# Reading a minibinder's interface with a DUF971 protein

The surface covered by the binder comprises a strand near the target's N-terminus, a second stretch of strand farther along the chain, and the loops beside them. The target is a DUF971 domain-containing protein from Pseudomonadota, possibly just one domain of it, and the binder is a 78-residue minibinder. All structures and binding effects here are model predictions, and experiments might disagree.

Target sequence: MMNVPHEIRLNAERNVLTLVYADAIYDLSAEYLRVYSPSAEVRGHGVGQEILQTGKRFVQITNLVGAGNYALKICFSDGHDSGLYDWHYLHNLAIKHDILWQDYLTRLNDAACSREFDDQAKKTVHGCGTCGKH

Starting binder sequence: EPRETGTITHLFDTEAAAERAARRAEREVRELAGGRVDQMSQISPTPEGRWRLFYLIEVPAELFDDAMRLARRIVEEE

Modelled complex:
């Protein structure tokens, strides 16, 4: 049996998802869930191959759908709807939030990318948020 | 009007108990909200032979806490 939240709550701004477990409550931003979406677009080719997501600061959750008994599908305002968060993965995101969020911010900083502008890393630009010469 | 979305999950020993809880929650939450609710229920078997209700509501924010409290009470009573 997986650790399934008793309640899931989405605020009126649709930018914070609250997970209520038997012994803990976690608030996860839509941005955090979006940039750690378990979809192939984000995970890439496996462990350590994650594709840096940029420009997601203002993303909202537009839909929550139960997927059988094993997962929550989360749809986002940028059109991303391929993230199927099984209960184990969702719980992992909740309990490791501070570490994973700090890791994300570090990766953005190292790449000189922005939370406010998207897809710089996906274009032939010279680096996210930089238009420098090489 | 700001609206909030919430889900309640709960395990039942039988499909019939899950169905009764879902129908009661749908009826009573709609009544509490004066019809100002969007709601959906999914009931799925688990590998352990039990039945999981996934109950979702979207209501005006000022009604959200009361609606979730009512729904939780209903599923726990069934």
């Amino acid at each position: 049996m997986m650790n399934v939240p008793h309640e899931i709550r989405l605020n009126a701004e649709r930018n914070v998802l609250t997970l209520v477990y038997a012994d803990a409550i976690y608030d996860l931003s839509a941005e955090y869930l979006r940039v750690y979406s378990p979809s192939a677009e984000v995970r890439g080719h496996g462990v350590g191959q994650e594709i840096l997501q940029t420009g997601k600061r203002f993303v909202q959750i537009t839909n929550l759908v139960g997927a059988g008994n094993y997962a929550l599908k989360i749809c986002f305002s940028d059109g991303h709807d391929s993230g199927l968060y099984d209960w184990h993965y969702l719980h992992n995101l909740a309990i490791k939030h501070d570490i994973l969020w700090q890791d994300y911010l570090t990766r953005l900083n190292d790449a000189a990318c922005s939370r406010e502008f998207d897809d710089q890393a996906k274009k032939t630009v010279h680096g996210c948020g930089t238009c420098g010469k090489h | 009007e700001p609206r909030e979305t919430g889900t309640i999950t709960h395990l039942f020993d039988t499909e019939a108990a899950a169905e009764r809880a879902a129908r009661r929650a749908e009826r009573e939450v709609r009544e509490l909200a004066g019809g100002r609710v969007d709601q959906m229920s999914q009931i799925s078997p688990t590998p352990e032979g039990r039945w999981r209700l996934f109950y979702l509501i979207e209501v005006p924010a000022e009604l959200f806490d009361d609606a979730m409290r009512l729904a939780r009470r209903i599923v726990e009573e069934e």

The binder's first strand pairs with target residues His6 to Leu10. Its second and third strands meet target Leu64, Gly66 and the loop at Asn69, while its second helix lies against target His6, Glu7 and Arg9. Each trial makes one substitution in the working design, meaning the best binder so far.

## The paired strands and the neighboring helix

The Gly6Leu variant, set against the starting design, is predicted to be a much weaker binder. Binder Gly6 sits in the first strand and only grazes target Ile8 and Arg9. With leucine, the model cannot settle on a placement for the binder. A bulky side chain may simply not fit here, so glycine stays.

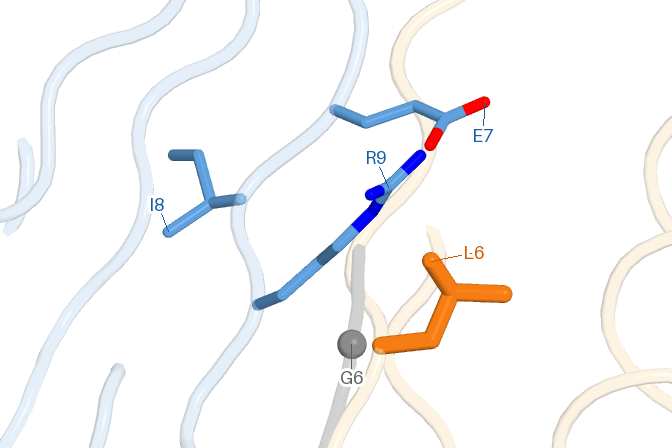
Gly6Leu beside target Glu7, Ile8 and Arg9, with the old residue in gray, the new one in orange and the target's residues in blue. Here and below, any dashes link polar atoms that lie close in one sampled model; only those that persist from model to model count as bonds in the text.

The predicted effect of Thr5Leu on binding is roughly neutral. Binder Thr5 makes a backbone hydrogen bond with target Leu10 and rests against that residue. Leucine preserves both interactions and also reaches target Leu64. The extra nonpolar contact brings no clear benefit, and the working design is unchanged.

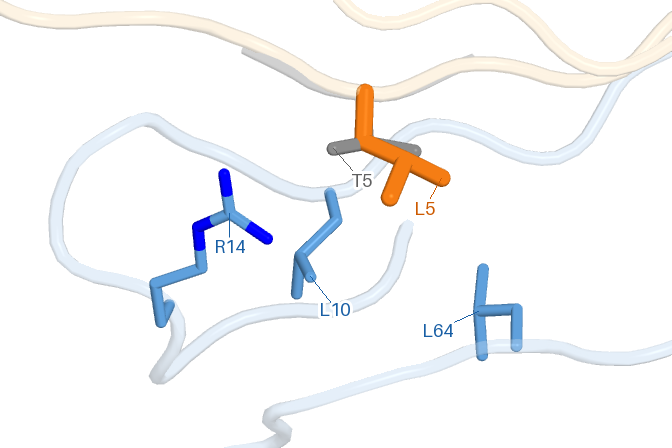
Thr5Leu with target Leu10, Arg14 and Leu64.

Introduced into the working design, Arg72Ile produces a large loss in predicted binding. From the second helix, binder Arg72 forms a salt bridge with target Glu7, hydrogen bonds to the backbone of target His6 and lies against both. The isoleucine variant has no reliable docked position. A short hydrocarbon can supply neither polar interaction, which probably explains the loss, and arginine remains.

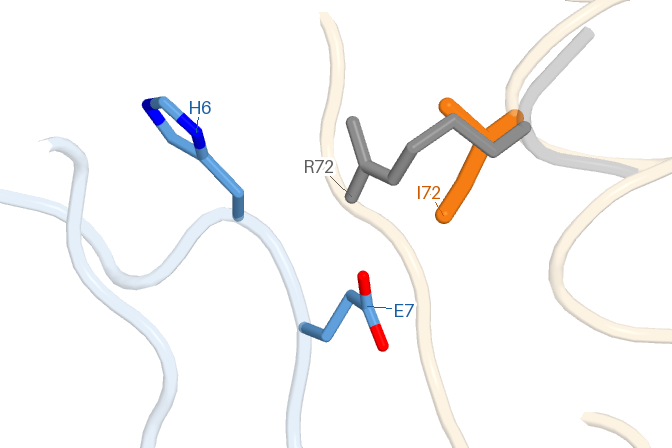
Arg72Ile with target His6 and Glu7.

Consider Thr5Ser, which tends to worsen predicted binding and is set aside. Serine keeps the backbone hydrogen bond to target Leu10 but no longer nestles against that residue. Since leucine is tolerated here, the likely requirement is enough nonpolar bulk, which threonine's methyl group provides and serine lacks.

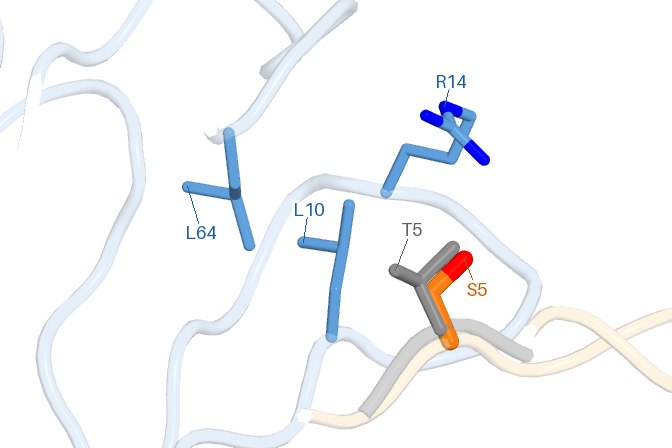
Thr5Ser with target Leu10, Arg14 and Leu64.

## Around the target's N-terminus and Gly66

Leu11Phe likely makes the binder much looser than the working design, according to the model. Neither the original leucine, in the binder's first strand, nor the phenylalanine holds a lasting contact with the target. The contacts do not explain this result, and the substitution is dropped.

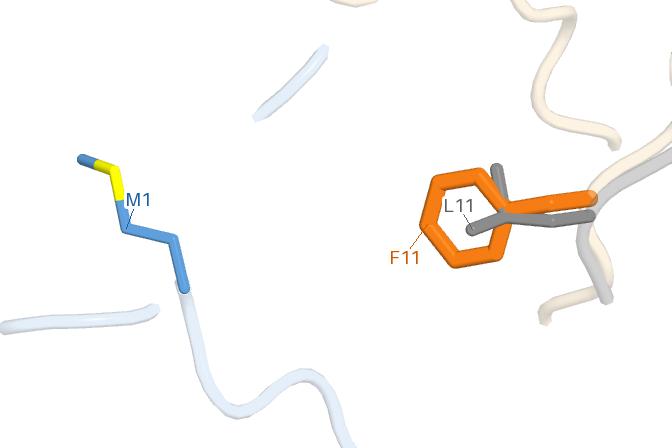
Leu11Phe with target Met1.

The Leu11Tyr variant is predicted to be a far weaker binder than the working design. Where leucine has no persistent target contact, tyrosine leaves the placement of the whole binder uncertain. Both aromatic rings fare badly, perhaps because they disturb the binder's own structure. Leucine stays.

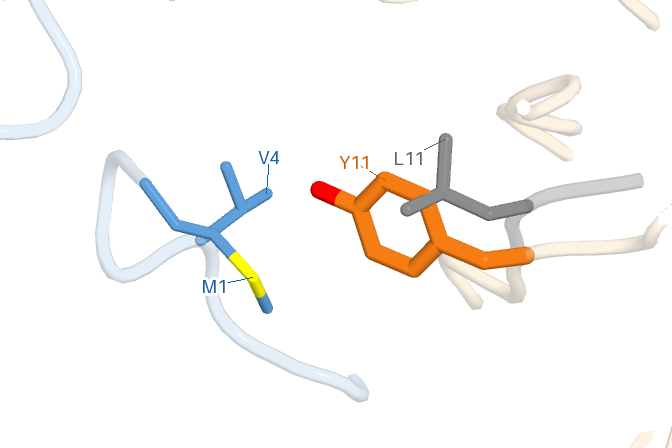
Leu11Tyr with target Met1 and Val4.

The computed effect of Glu48Tyr on binding is a reduction. This binder loop position has no stable contact with the target before or after, so the interface offers no explanation. The working design keeps its glutamate.

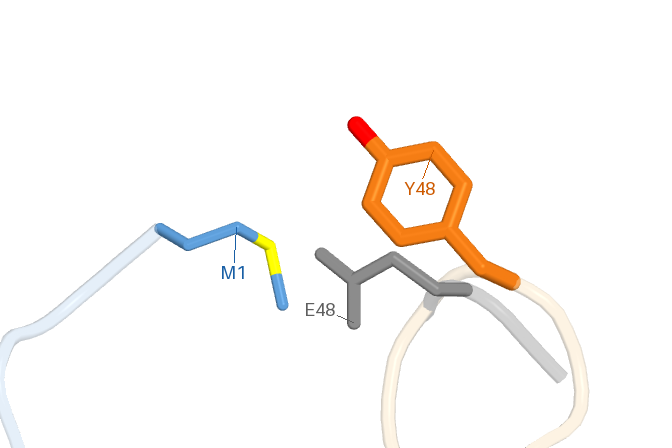
Glu48Tyr with target Met1.

Placed in the working design, Thr9Ala produces a large predicted loss in binding. Binder Thr9, in the first strand, touches target Val4, hydrogen bonds to the backbone of target Pro5 and pairs backbone to backbone with target His6. Alanine retains only the pairing. Elsewhere, binder Gln42 loses its hold on target Gly66, while binder Phe54 gains contact with target Trp87. Threonine's hydroxyl and methyl groups probably help seat this end of the strand, and it is retained.

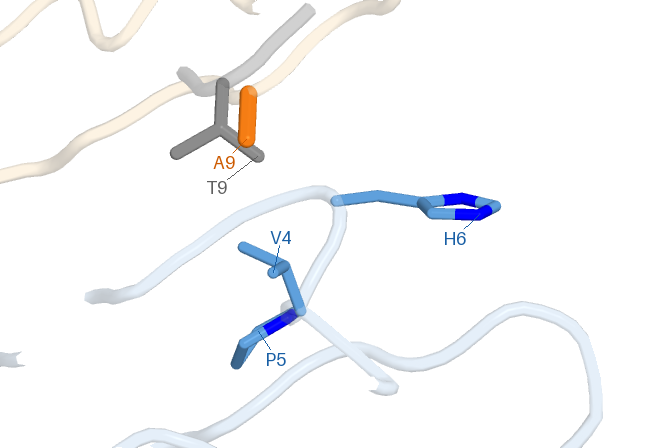
Thr9Ala with target Val4, Pro5 and His6.

Consider Phe54Tyr, which the model expects to worsen binding sharply. Binder Phe54 projects from the third strand onto target Gly66 and Leu72. Tyrosine touches the same residues, but binder Arg52 loses its hydrogen bond to the backbone of target Asn69. The added hydroxyl may be too polar or too bulky for this site, and it is not adopted.

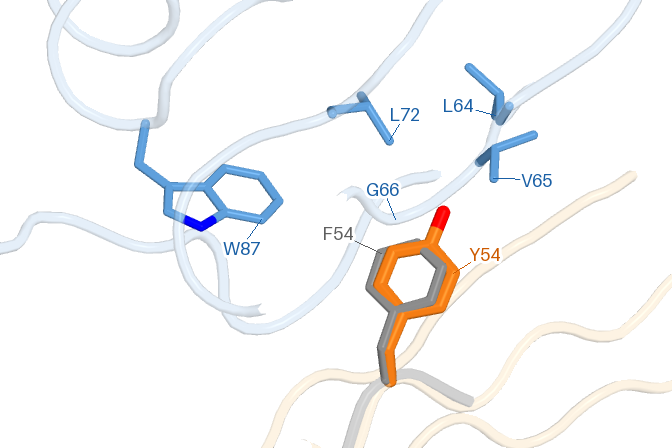
Phe54Tyr with target Leu64, Val65, Gly66, Leu72 and Trp87.

Thr9Tyr likely makes the binder far looser in the model. In place of threonine's contacts with target Val4, Pro5 and His6, there is no dependable bound arrangement at all. Together with the alanine result, this suggests a need for a compact side chain that can both touch the valine and make a hydrogen bond. Threonine stays.

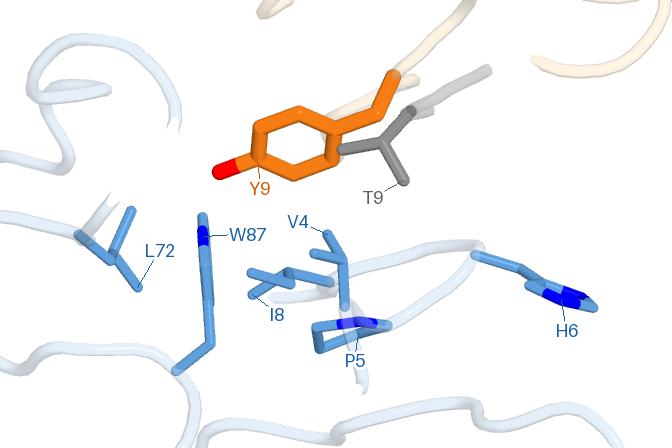
Thr9Tyr with target Val4, Pro5, His6, Ile8, Leu72 and Trp87.

## The target strand from Asn63 to Gly66

The Leu56Lys variant, set against the working design, is predicted to be a stronger binder. Binder Leu56, in the third strand, leans on target Leu64. Lysine instead hydrogen bonds to target Asn63 and to the backbone of Leu64, while binder Thr7 loses some contact with target Ile8. The long, amine-tipped side chain seems to suit the polar groups along this strand: a site beside a target leucine need not call for a hydrophobic partner. Lys56 joins the working design.

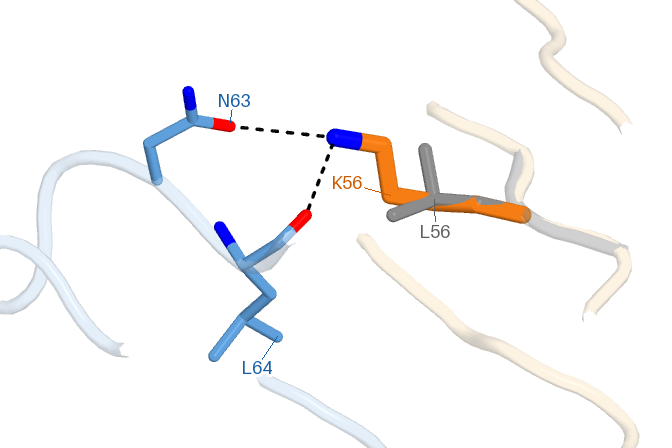
Leu56Lys with target Asn63 and Leu64.

The predicted effect of Gln42Ser, judged against this updated design, is about neutral. Binder Gln42, in the second strand, lies against target Gly66 and hydrogen bonds to its backbone, whereas the shorter serine makes no regular contact. Binder Thr5 loses its nonpolar contact with target Leu10, and binder Thr7 loses a hydrogen bond to the backbone of target Ile8. Meanwhile, binder Phe54 reaches target Trp87, and binder Arg52 shifts its hydrogen bond from the backbone of target Asn69 to the side chain. These changes may offset one another, and glutamine is kept.

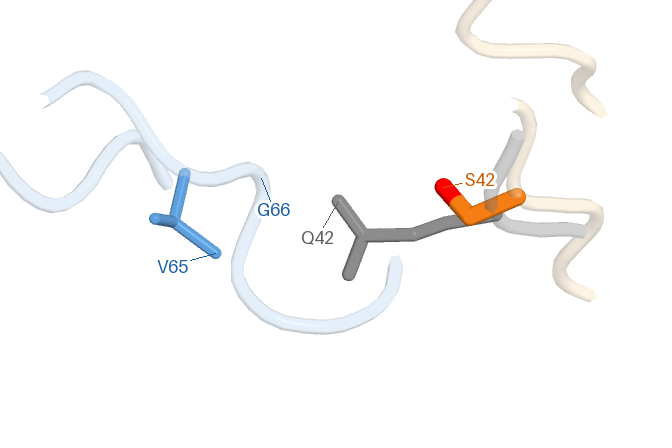
Gln42Ser with target Val65 and Gly66.

## The charged residues at Glu7 and Arg14

Introduced into the working design, Arg72Tyr produces a loss in computed binding. Binder Arg72 here forms its salt bridge with target Glu7, although it also sits near the like charge of target Arg9. Tyrosine merely rests against Glu7, and binder Lys56 gains contact with target Leu64. As with isoleucine, removing the positive charge is costly, suggesting that the salt bridge outweighs any repulsion. Arginine stays.

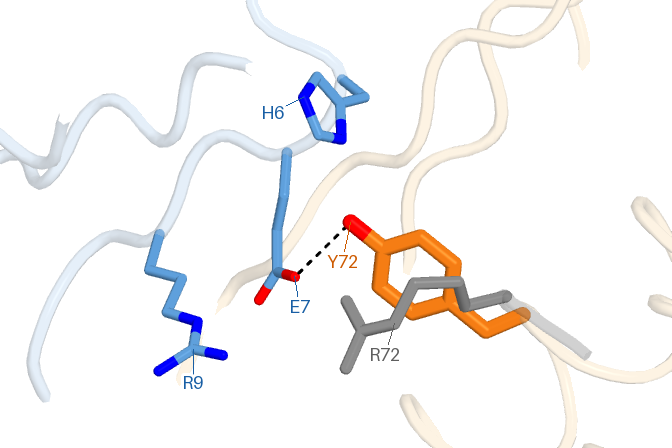
Arg72Tyr with target His6, Glu7 and Arg9.

Consider Arg3Thr, which tends to leave predicted binding alone. Binder Arg3, early in the first strand, only brushes target Asn11 and Ala12. Threonine forms a hydrogen bond with target Arg14, but a bond at the rim probably competes with water and adds little. It is not carried forward.

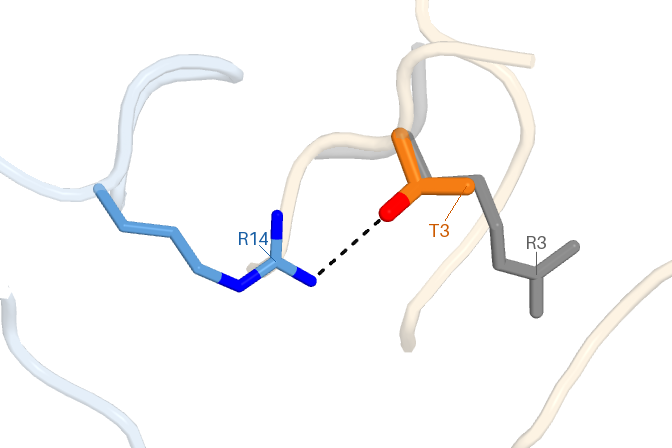
Arg3Thr with target Arg14.

## The patch around Leu72 and Trp87

Phe54Lys likely makes the binder much looser, as modelled against the working design. Binder Phe54 now covers target Val65, Gly66 and Leu72, and with lysine the model finds no convincing way to dock the binder. Burying a charge against this nonpolar patch would be costly, in keeping with the poor showing of tyrosine's hydroxyl. The substitution is discarded.

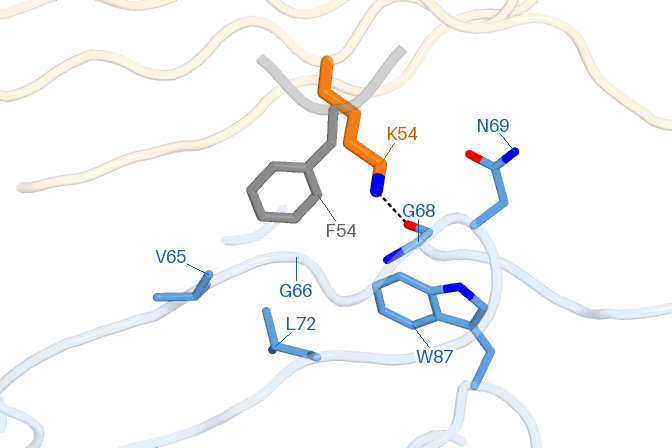
Phe54Lys with target Val65, Gly66, Gly68, Asn69, Leu72 and Trp87.

The Phe54Leu variant is predicted to be a stronger binder than the working design. Leucine gives up the ring's contacts with target Val65, Gly66 and Leu72 and settles against target Trp87. Binder Arg72 gains contact with target His6, while binder Thr7 loses a hydrogen bond to the backbone of target Ile8. Unlike tyrosine or lysine, leucine keeps the site nonpolar, and its smaller size may allow a closer fit than phenylalanine. Leu54 is carried forward alongside Lys56.

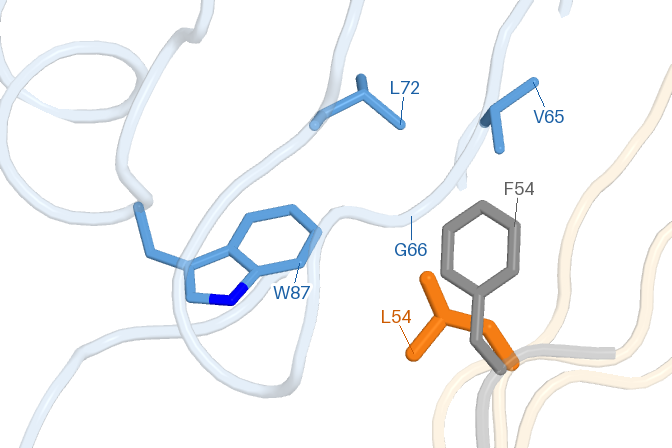
Phe54Leu with target Val65, Gly66, Leu72 and Trp87.

## The margins at Leu10 and Asn69

The computed effect of Thr5Ile on binding is essentially neutral. In the current working design, binder Thr5 contributes just its backbone hydrogen bond with target Leu10. Isoleucine keeps that bond and adds contact with target Leu10 and Arg14, and the backbone of binder Arg3 gains a hydrogen bond to Arg14. As with leucine, bulk beyond threonine's seems to be accepted without reward, so threonine remains.

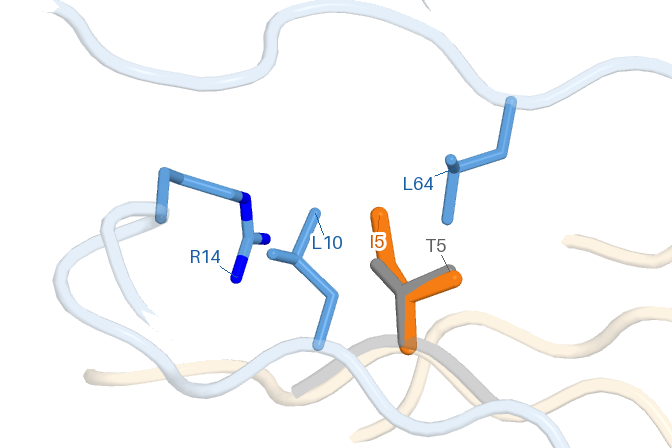
Thr5Ile with target Leu10, Arg14 and Leu64.

Placed in the working design, Arg52Gln produces no net change in predicted binding. Binder Arg52, in the third strand, touches target Val4 and hydrogen bonds to the backbone of target Asn69. Glutamine preserves the bond and lies against Asn69 instead of Val4. Hydrogen bonding may matter more here than charge, but the working design keeps arginine.

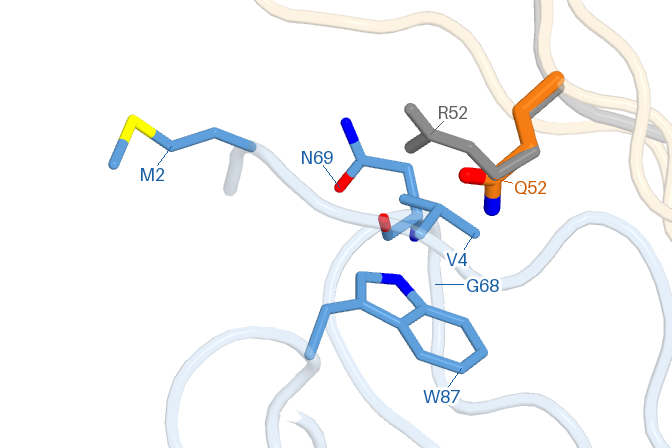
Arg52Gln with target Met2, Val4, Gly68, Asn69 and Trp87.

## The interface as a whole

The best design carries Leu56Lys and Phe54Leu. It is predicted to bind far better than the starting design, and the model is confident about its interface.

Final binder sequence: EPRETGTITHLFDTEAAAERAARRAEREVRELAGGRVDQMSQISPTPEGRWRLLYKIEVPAELFDDAMRLARRIVEEE

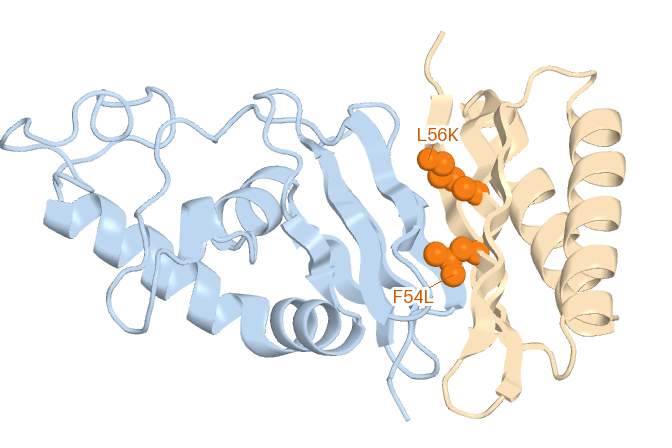
The whole final complex, with the target in pale blue, the binder in pale orange and the side chains that differ from the start as orange spheres.

The predictions favor a binder whose first strand pairs with target His6, Ile8 and Leu10 through the backbone at positions 9, 7 and 5. Along that binder strand, they favor glycine at 6, threonine at 9, and threonine or a larger aliphatic residue at 5. From the binder's helix, they favor a positive arginine at 72, facing target Glu7.

In the binder's third strand, the preferred combination is a modest hydrophobic side chain at 54, with leucine meeting target Trp87, and a long hydrogen bond donor at 56, with lysine reaching target Asn63 and the Leu64 backbone. Binder positions 3, 42 and 52 each tolerate the polar alternative tried. Other contacts, including binder Ser44 with target Gly68 and Asn69 and the salt bridge from binder Glu58 to target Arg14, are present but untested.

The predictions argue against bulk at binder position 6, serine at 5, alanine or tyrosine at 9, a hydroxyl-bearing ring or a charge at 54, and loss of the charge at 72. They also disfavor aromatic residues at 11 and tyrosine at 48, even though neither position holds the target directly.